Tuning a nanobody against PqqD

The target is bacterial coenzyme PQQ synthesis protein D (PqqD), with this sequence: MKLKDGLIYREEDSVIFDTEKGKLIELNESANEIIKRLNNKTKRQIIEELKCLYPDSLEEEIEKFFEEFISDARKEGIIYE

The binder is a nanobody of 117 residues, which starts as: QVQLVESGGGLVQAGGSLRLSCAASGILVSKYVMAWYRQDPGKQRALVARITPGGILIYDDSVKGRFTISRDNAKNTVHLQMNSLKPEDTAVYYCNARDSDTGVEYWGQGTQVTVSS

The two are predicted to dock like this:
């Protein structure tokens, strides 16, 4: 999974800029944790790290969030596979 | 039957604020891509702000830092908080709902926002 070419990701601010289309994309905290790992981690590795970051959440809730976010991000043209 | 009903438009002086609301029936706003579009006379509708079921928020650069889209799942409504309004923000604003799986869209009837200098 990779960010679409031409997007500018600012991890510090949890935002992605689409300068070609003139759009600002805001990410919540957990979405930012996914995006910052996309280039160098597998889906399984990312889910395992999310379980560590959110120990009070059920694994099934984390997996549901991950799948929903990735589905949305792909459909919005933010990521590709 | 799906209905989207916009409210909260009106006349406001430059620098002022408005809060648009979109009340949905026949769908759950939590399960649809919800958006606000604007239409200027003689032009095509343009995206202002969008919120996805997964919580991604997308804004046109022209409204960055001034407008905020939000969703209230309990009331089944979507809002656009419009601050620091400029005369250029004058348009008809439409609520839109899109099923991200099928692409089926629904539109409201629109609410007029008029910003005077």
């Amino acid at each position: 999974m990779k960010l679409k070419d031409g997007l500018i990701y600012r991890e510090e601010d949890s935002v992605i800029f689409d300068t070609e289309k003139g759009k600002l994309i805001e990410l919540n905290e957990s979405a930012n944790e996914i995006i910052k790992r996309l280039n160098n981690k597998t889906k399984r590795q990312i889910i395992e790290e999310l379980k560590c970051l959110y120990p009070d959440s059920l694994e099934e809730e984390i997996e549901k969030f991950f799948e929903e976010f990735i589905s949305d991000a792909r459909k919005e043209g933010i990521i590709y596979e | 039957q799906v209905q989207l009903v916009e409210s909260g438009g009106g006349l406001v002086q430059a620098g002022g604020s408005l809060r648009l609301s979109c009340a949905a029936s026949g769908i759950l706003v939590s399960k649809y891509v919800m958006a606000w579009y604007r239409q200027d006379p003689g032009k095509q509708r343009a995206l202002v702000a969008r919120i996805t079921p997964g919580g991604i928020l997308i804004y046109d650069d022209s409204v960055k830092g001034r407008f905020t889209i939000s969703r209230d799942n309990a009331k089944n409504t979507v809002h656009l908080q419009m601050n620091s309004l400029k005369p250029e923000d004058t348009a008809v604003y439409y609520c839109n709902a899109r099923d991200s799986d099928t692409g089926v869209e629904y539109w409201g009837q629109g609410t007029q926002v008029t910003v005077s200098s």

The site on PqqD combines a strand edge, Gly22 to Glu26, with a helix bearing Phe65, Phe69, Asp72, Lys75 and Glu76. The nanobody's CDR2 loop pairs with the strand and leans against the helix, while CDR3 reaches target Lys75 and Glu76. Numbering is sequential along each chain, not an antibody scheme.

All structures and outcomes here are computed, with a model's assessment of the interface standing in for an experiment. Each candidate adds replacements to the reference, the best design so far, and is compared with it.

The first candidate, P53T+G54F, ranks lower. Binder Phe54 rests against target Glu68, Phe69 and Asp72, but glycine's backbone hydrogen bond to Asp72 disappears, as does the bond from binder Ser100 to target Lys75. Either the rigid ring or the missing proline may shift the loop.

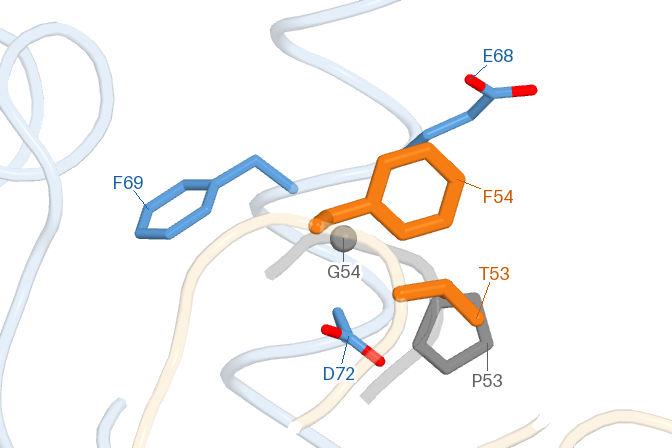
P53T+G54F near target Glu68, Phe69 and Asp72, with old side chains gray, new ones orange and target residues blue. Throughout, dashed lines are the polar contacts of just the one model drawn; some don't hold up in repeat predictions, and the text doesn't count them.

T52P+G55Y+D101E gives a large predicted loss. In the reference, binder Thr52 hydrogen-bonds to target Asp72, and binder Asp101 forms a salt bridge with target Lys75. Proline lacks threonine's hydroxyl, but the model cannot place this candidate reliably, so the cause stays open.

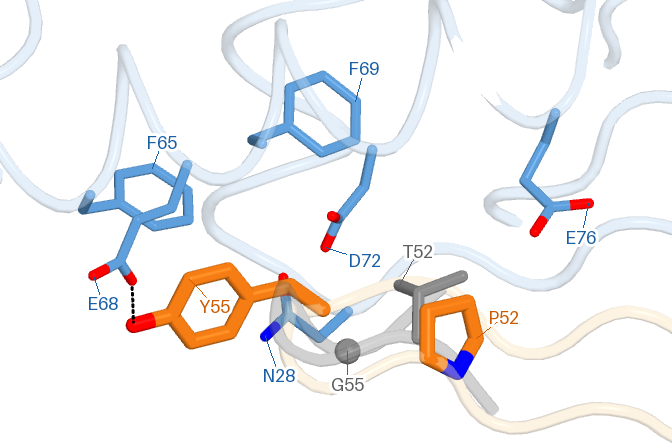
T52P+G55Y near target Asn28, Asp72 and Glu76.

With G54M, predicted affinity increases. Binder Met54 keeps the backbone hydrogen bond to target Asp72 and adds packing against target Phe65, Glu68, Phe69 and Asp72. Its flexible, nonpolar side chain probably covers this aromatic patch with little strain, although binder Thr52 loses some packing. This becomes the reference.

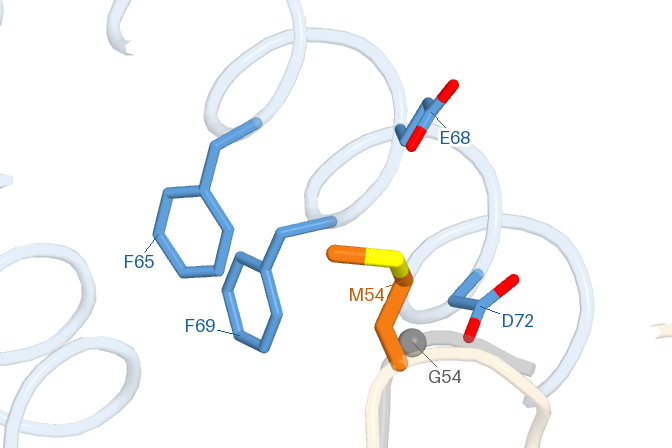
G54M beside target Phe65, Glu68, Phe69 and Asp72.

G55R+Y59H+D101Y ranks far lower, and no dependable complex emerges. Tyrosine at binder position 101 cannot reproduce the salt bridge to target Lys75, but the CDR2 replacements could also contribute.

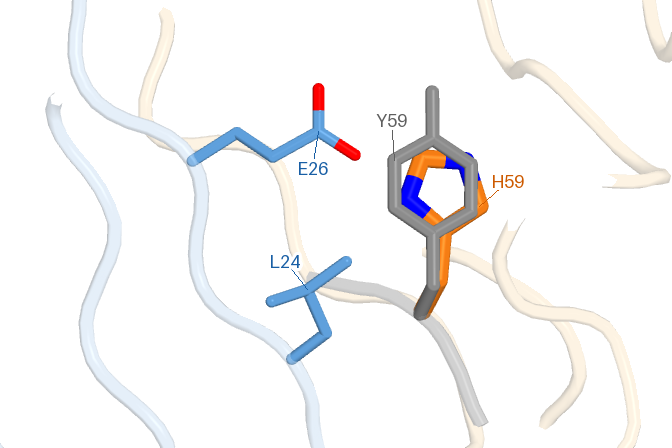
Y59H beside target Leu24 and Glu26.

For Y59N+D101S, predicted affinity decreases sharply. The replacements remove a ring that lies against target Glu26 and the charge that pairs with target Lys75. Either could matter, and the new arrangement is too uncertain to separate them.

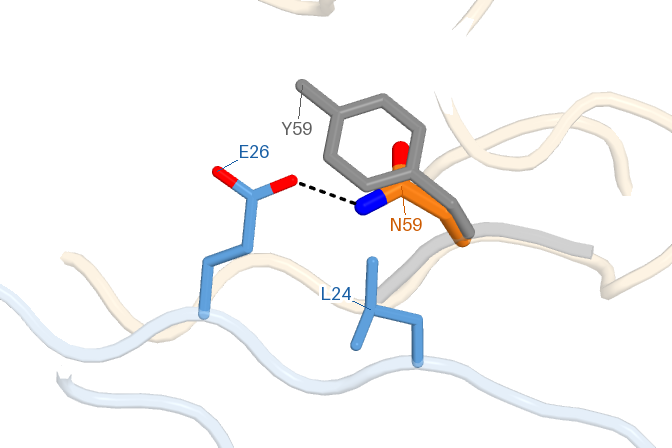
Y59N beside target Leu24 and Glu26.

L57A+S100T also brings a large predicted loss, with no trustworthy placement. Alanine trims away most of the leucine that contacts target Glu26, while threonine adds a branch beside the hydroxyl that bonds to target Lys75. Lost packing or crowding is plausible.

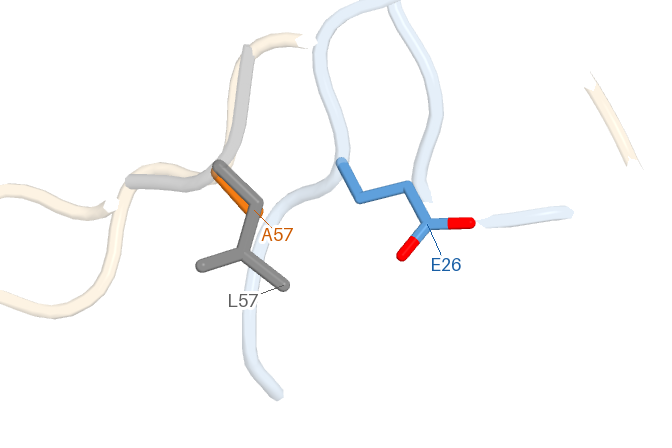
L57A beside target Glu26.

P53N+I58V ranks lower. Binder Val58 retains isoleucine's packing with target Lys23 and Ile25 but not Glu76, and binder Met54 loses its backbone bond to target Asp72. Position 53 only grazes the target, so any contribution from its proline probably comes through loop shape.

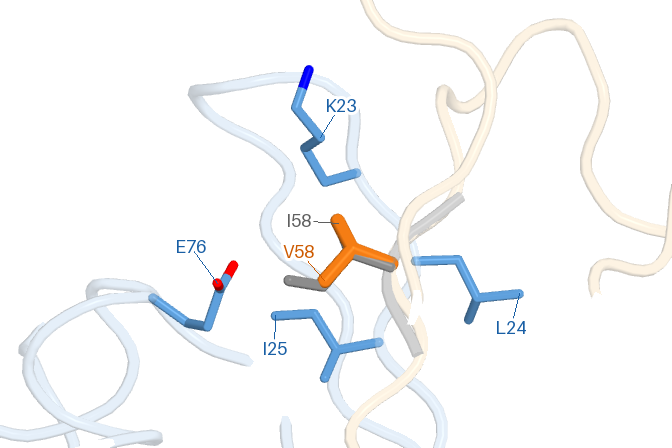
I58V among target Lys23, Leu24, Ile25 and Glu76.

L57A+Y59H+D101Y falls far down the ranking. It alters the side chains lying against target Glu26 and removes the charged partner of target Lys75. The resulting complex is too uncertain to apportion blame.

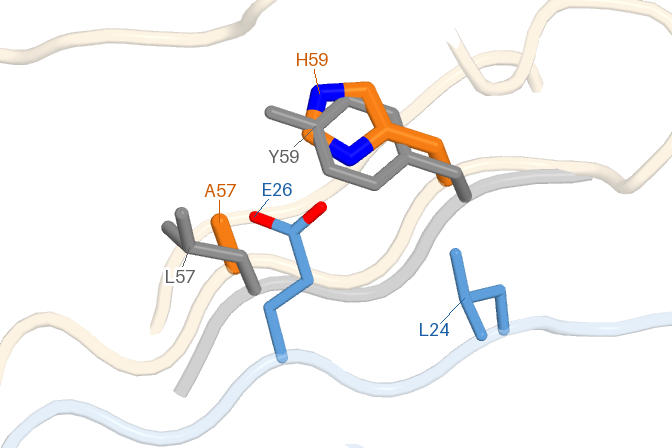
L57A+Y59H laid onto the earlier design's pose, beside target Leu24 and Glu26.

A large predicted loss follows T52S+Y59R+S100D. Binder Asp100 might be repelled by target Asp72 and Glu76, and serine may weaken threonine's packing against Glu76. Without a reliable structure, these remain guesses, as does the effect of binder Arg59.

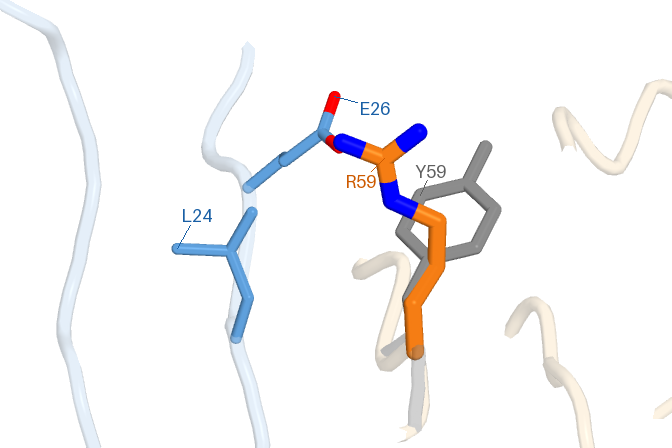
Y59R beside target Leu24 and Glu26.

L57N+Y59P+S100T ranks far lower, its placement unresolved. In the reference, binder positions 57 and 59 pair backbone to backbone with target Glu26 and Leu24. Proline has no amide hydrogen and fits strands poorly, making it a plausible but unisolated cause.

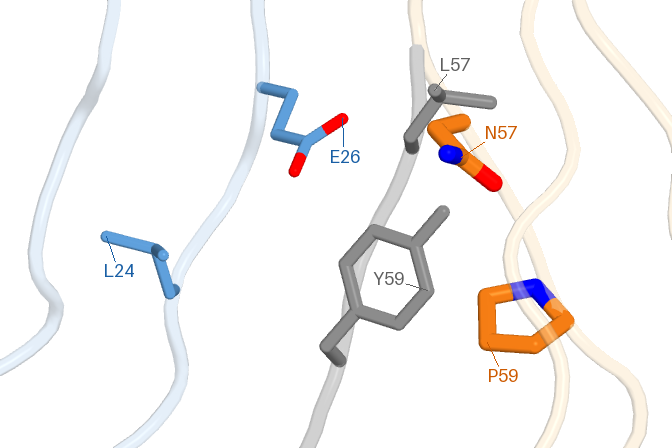
L57N+Y59P along target Leu24 and Glu26.

G55D+L57Y+V104E yields a predicted gain, and all three join G54M in the reference. Binder Tyr57 keeps leucine's backbone bond and packing with target Glu26. Binder Asp55 only brushes target Glu26 and Asn28, and position 104 makes no lasting contact before or after. These contacts do not explain the gain.

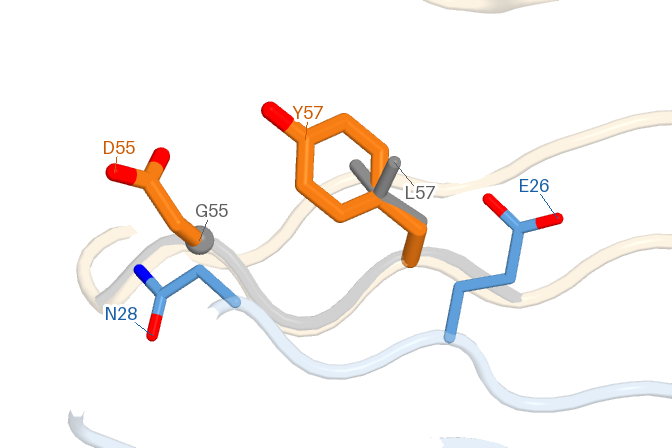
G55D+L57Y near target Glu26 and Asn28.

With T52R+I58Q+S100D, predicted affinity decreases steeply, and the model finds no convincing fit. A long arginine displaces the threonine bonded to target Asp72, and polar glutamine displaces the isoleucine touching target Ile25. Either may disrupt close packing, while the added acid could be unwelcome near the helix.

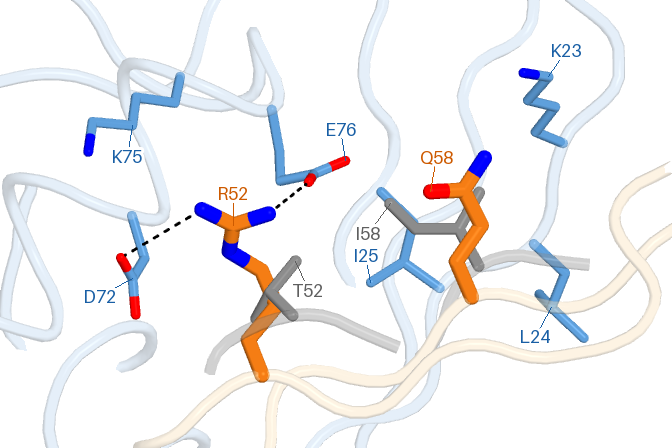
T52R+I58Q among target Lys23, Ile25, Asp72 and Glu76.

V33I+R50L ranks lower. Binder position 33 stays at the fringe of target Glu76, whereas binder Leu50 gives up arginine's salt bridge to that residue. The missing charge pair is the likelier cause, though neither replacement is tested alone.

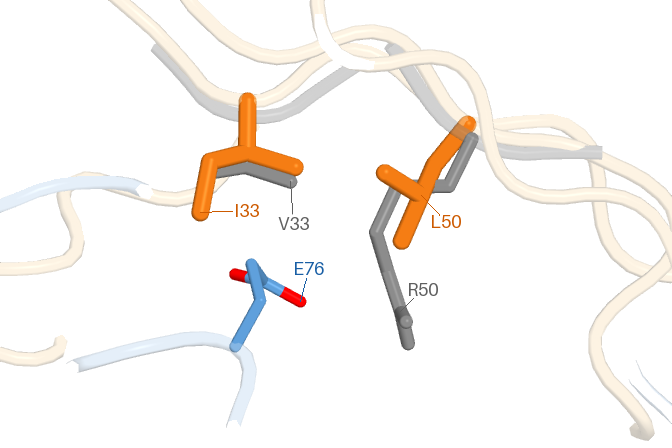
V33I+R50L near target Glu76.

Y59H alone produces a predicted loss. Histidine preserves the backbone bond to target Leu24 but exchanges packing against target Glu26 for a hydrogen bond. The salt bridge from binder Arg98 to target Glu76 also disappears. Tyrosine's broader ring seems worth more here than the new polar contact.

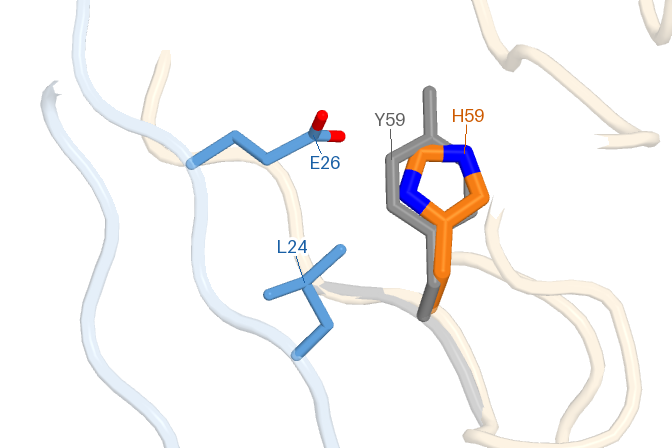
Y59H beside target Leu24 and Glu26.

I56M decreases predicted affinity. Methionine still meets target Phe69, Asp72 and Ala73, but trades Ile78 for Leu27 and Glu76, while binder Ile58 loses its packing with Glu76. Compact, branched isoleucine probably fits better: touching more residues need not mean a closer fit.

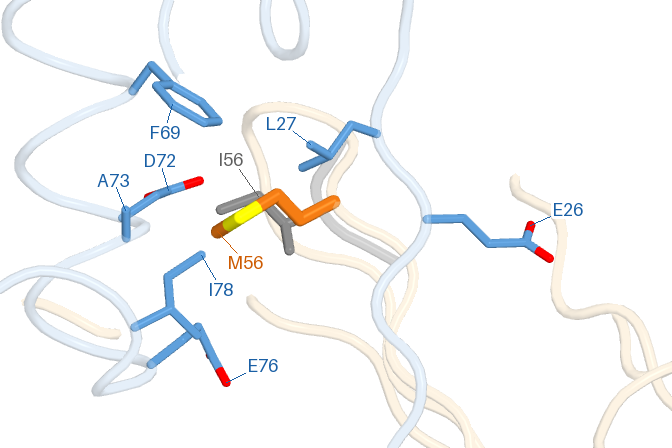
I56M among target Leu27, Phe69, Ala73, Glu76 and Ile78.

I58V alone leaves the ranking about level and is not kept. Valine holds target Lys23 and Ile25, while both this position and binder Arg98 lose their interactions with target Glu76. Those contacts appear dispensable, which points toward P53N in the earlier P53N+I58V loss, although the reference has since changed.

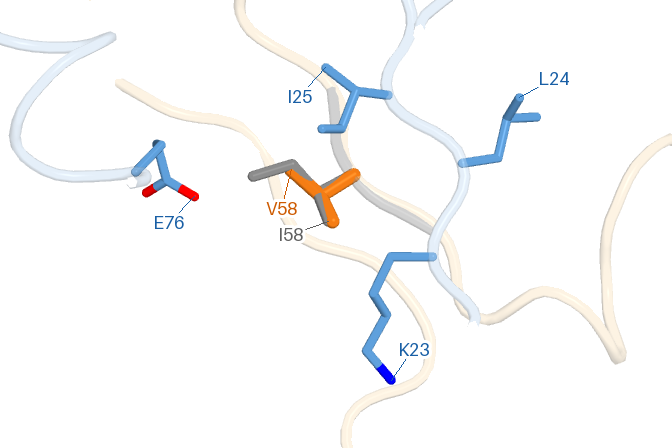
I58V among target Lys23, Leu24, Ile25 and Glu76.

With Y57H, predicted affinity is essentially unchanged, and the reference stays. The backbone bond to target Glu26 survives, but packing there goes, as does binder Arg98's salt bridge. A new hydrogen bond from binder Asp55 to target Asn28 may compensate.

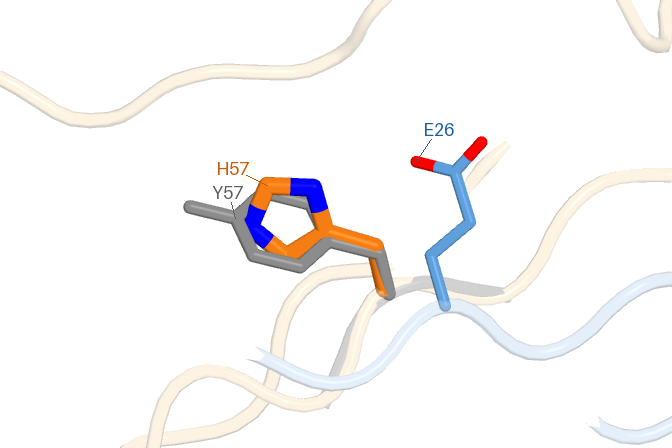
Y57H beside target Glu26.

Y57R+S100Q ranks higher and becomes the reference. Binder Arg57 keeps the backbone bond to target Glu26 and forms a salt bridge with it. Where binder Ser100 only skims target Lys75, the longer Gln100 lies against it and hydrogen-bonds to target Asp72 and Glu76. Both replacements plausibly suit this acidic surface, but their contributions cannot be separated.

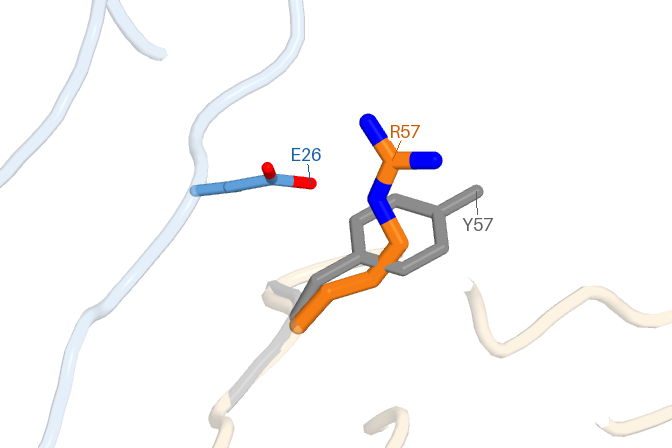
Y57R beside target Glu26.

The best design carries G54M+G55D+L57R+S100Q+V104E, ranks far higher than the start and has a confidently predicted interface. Its sequence is: QVQLVESGGGLVQAGGSLRLSCAASGILVSKYVMAWYRQDPGKQRALVARITPMDIRIYDDSVKGRFTISRDNAKNTVHLQMNSLKPEDTAVYYCNARDQDTGEEYWGQGTQVTVSS

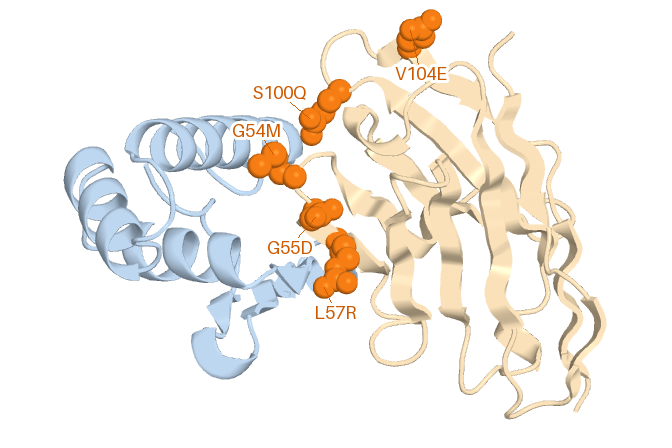
The final complex, with the target pale blue, the binder pale orange and side chains that differ from the start as orange spheres.

The predictions favor a binder that pairs its backbone with the target strand through positions 57, 59 and 61 and covers the helix's nonpolar patch. On the binder, that means flexible methionine at 54, branched isoleucine at 56, isoleucine or valine at 58, and tyrosine at 59.

Around this core, they favor complementary polar groups. Binder Arg50 and Arg57 meet target Glu76 and Glu26, while binder Asp60 and Asp101 meet target Lys23 and Lys75. Binder Thr52 and Gln100 supply hydrogen bonds to the helix's acids.

The clearest replacements to avoid are I56M and Y59H, each a predicted loss by itself. Candidates that replace binder Arg50, Thr52, Pro53 or Asp101 also rank lower, always alongside other replacements, so keeping those residues is a reasonable but less certain lesson.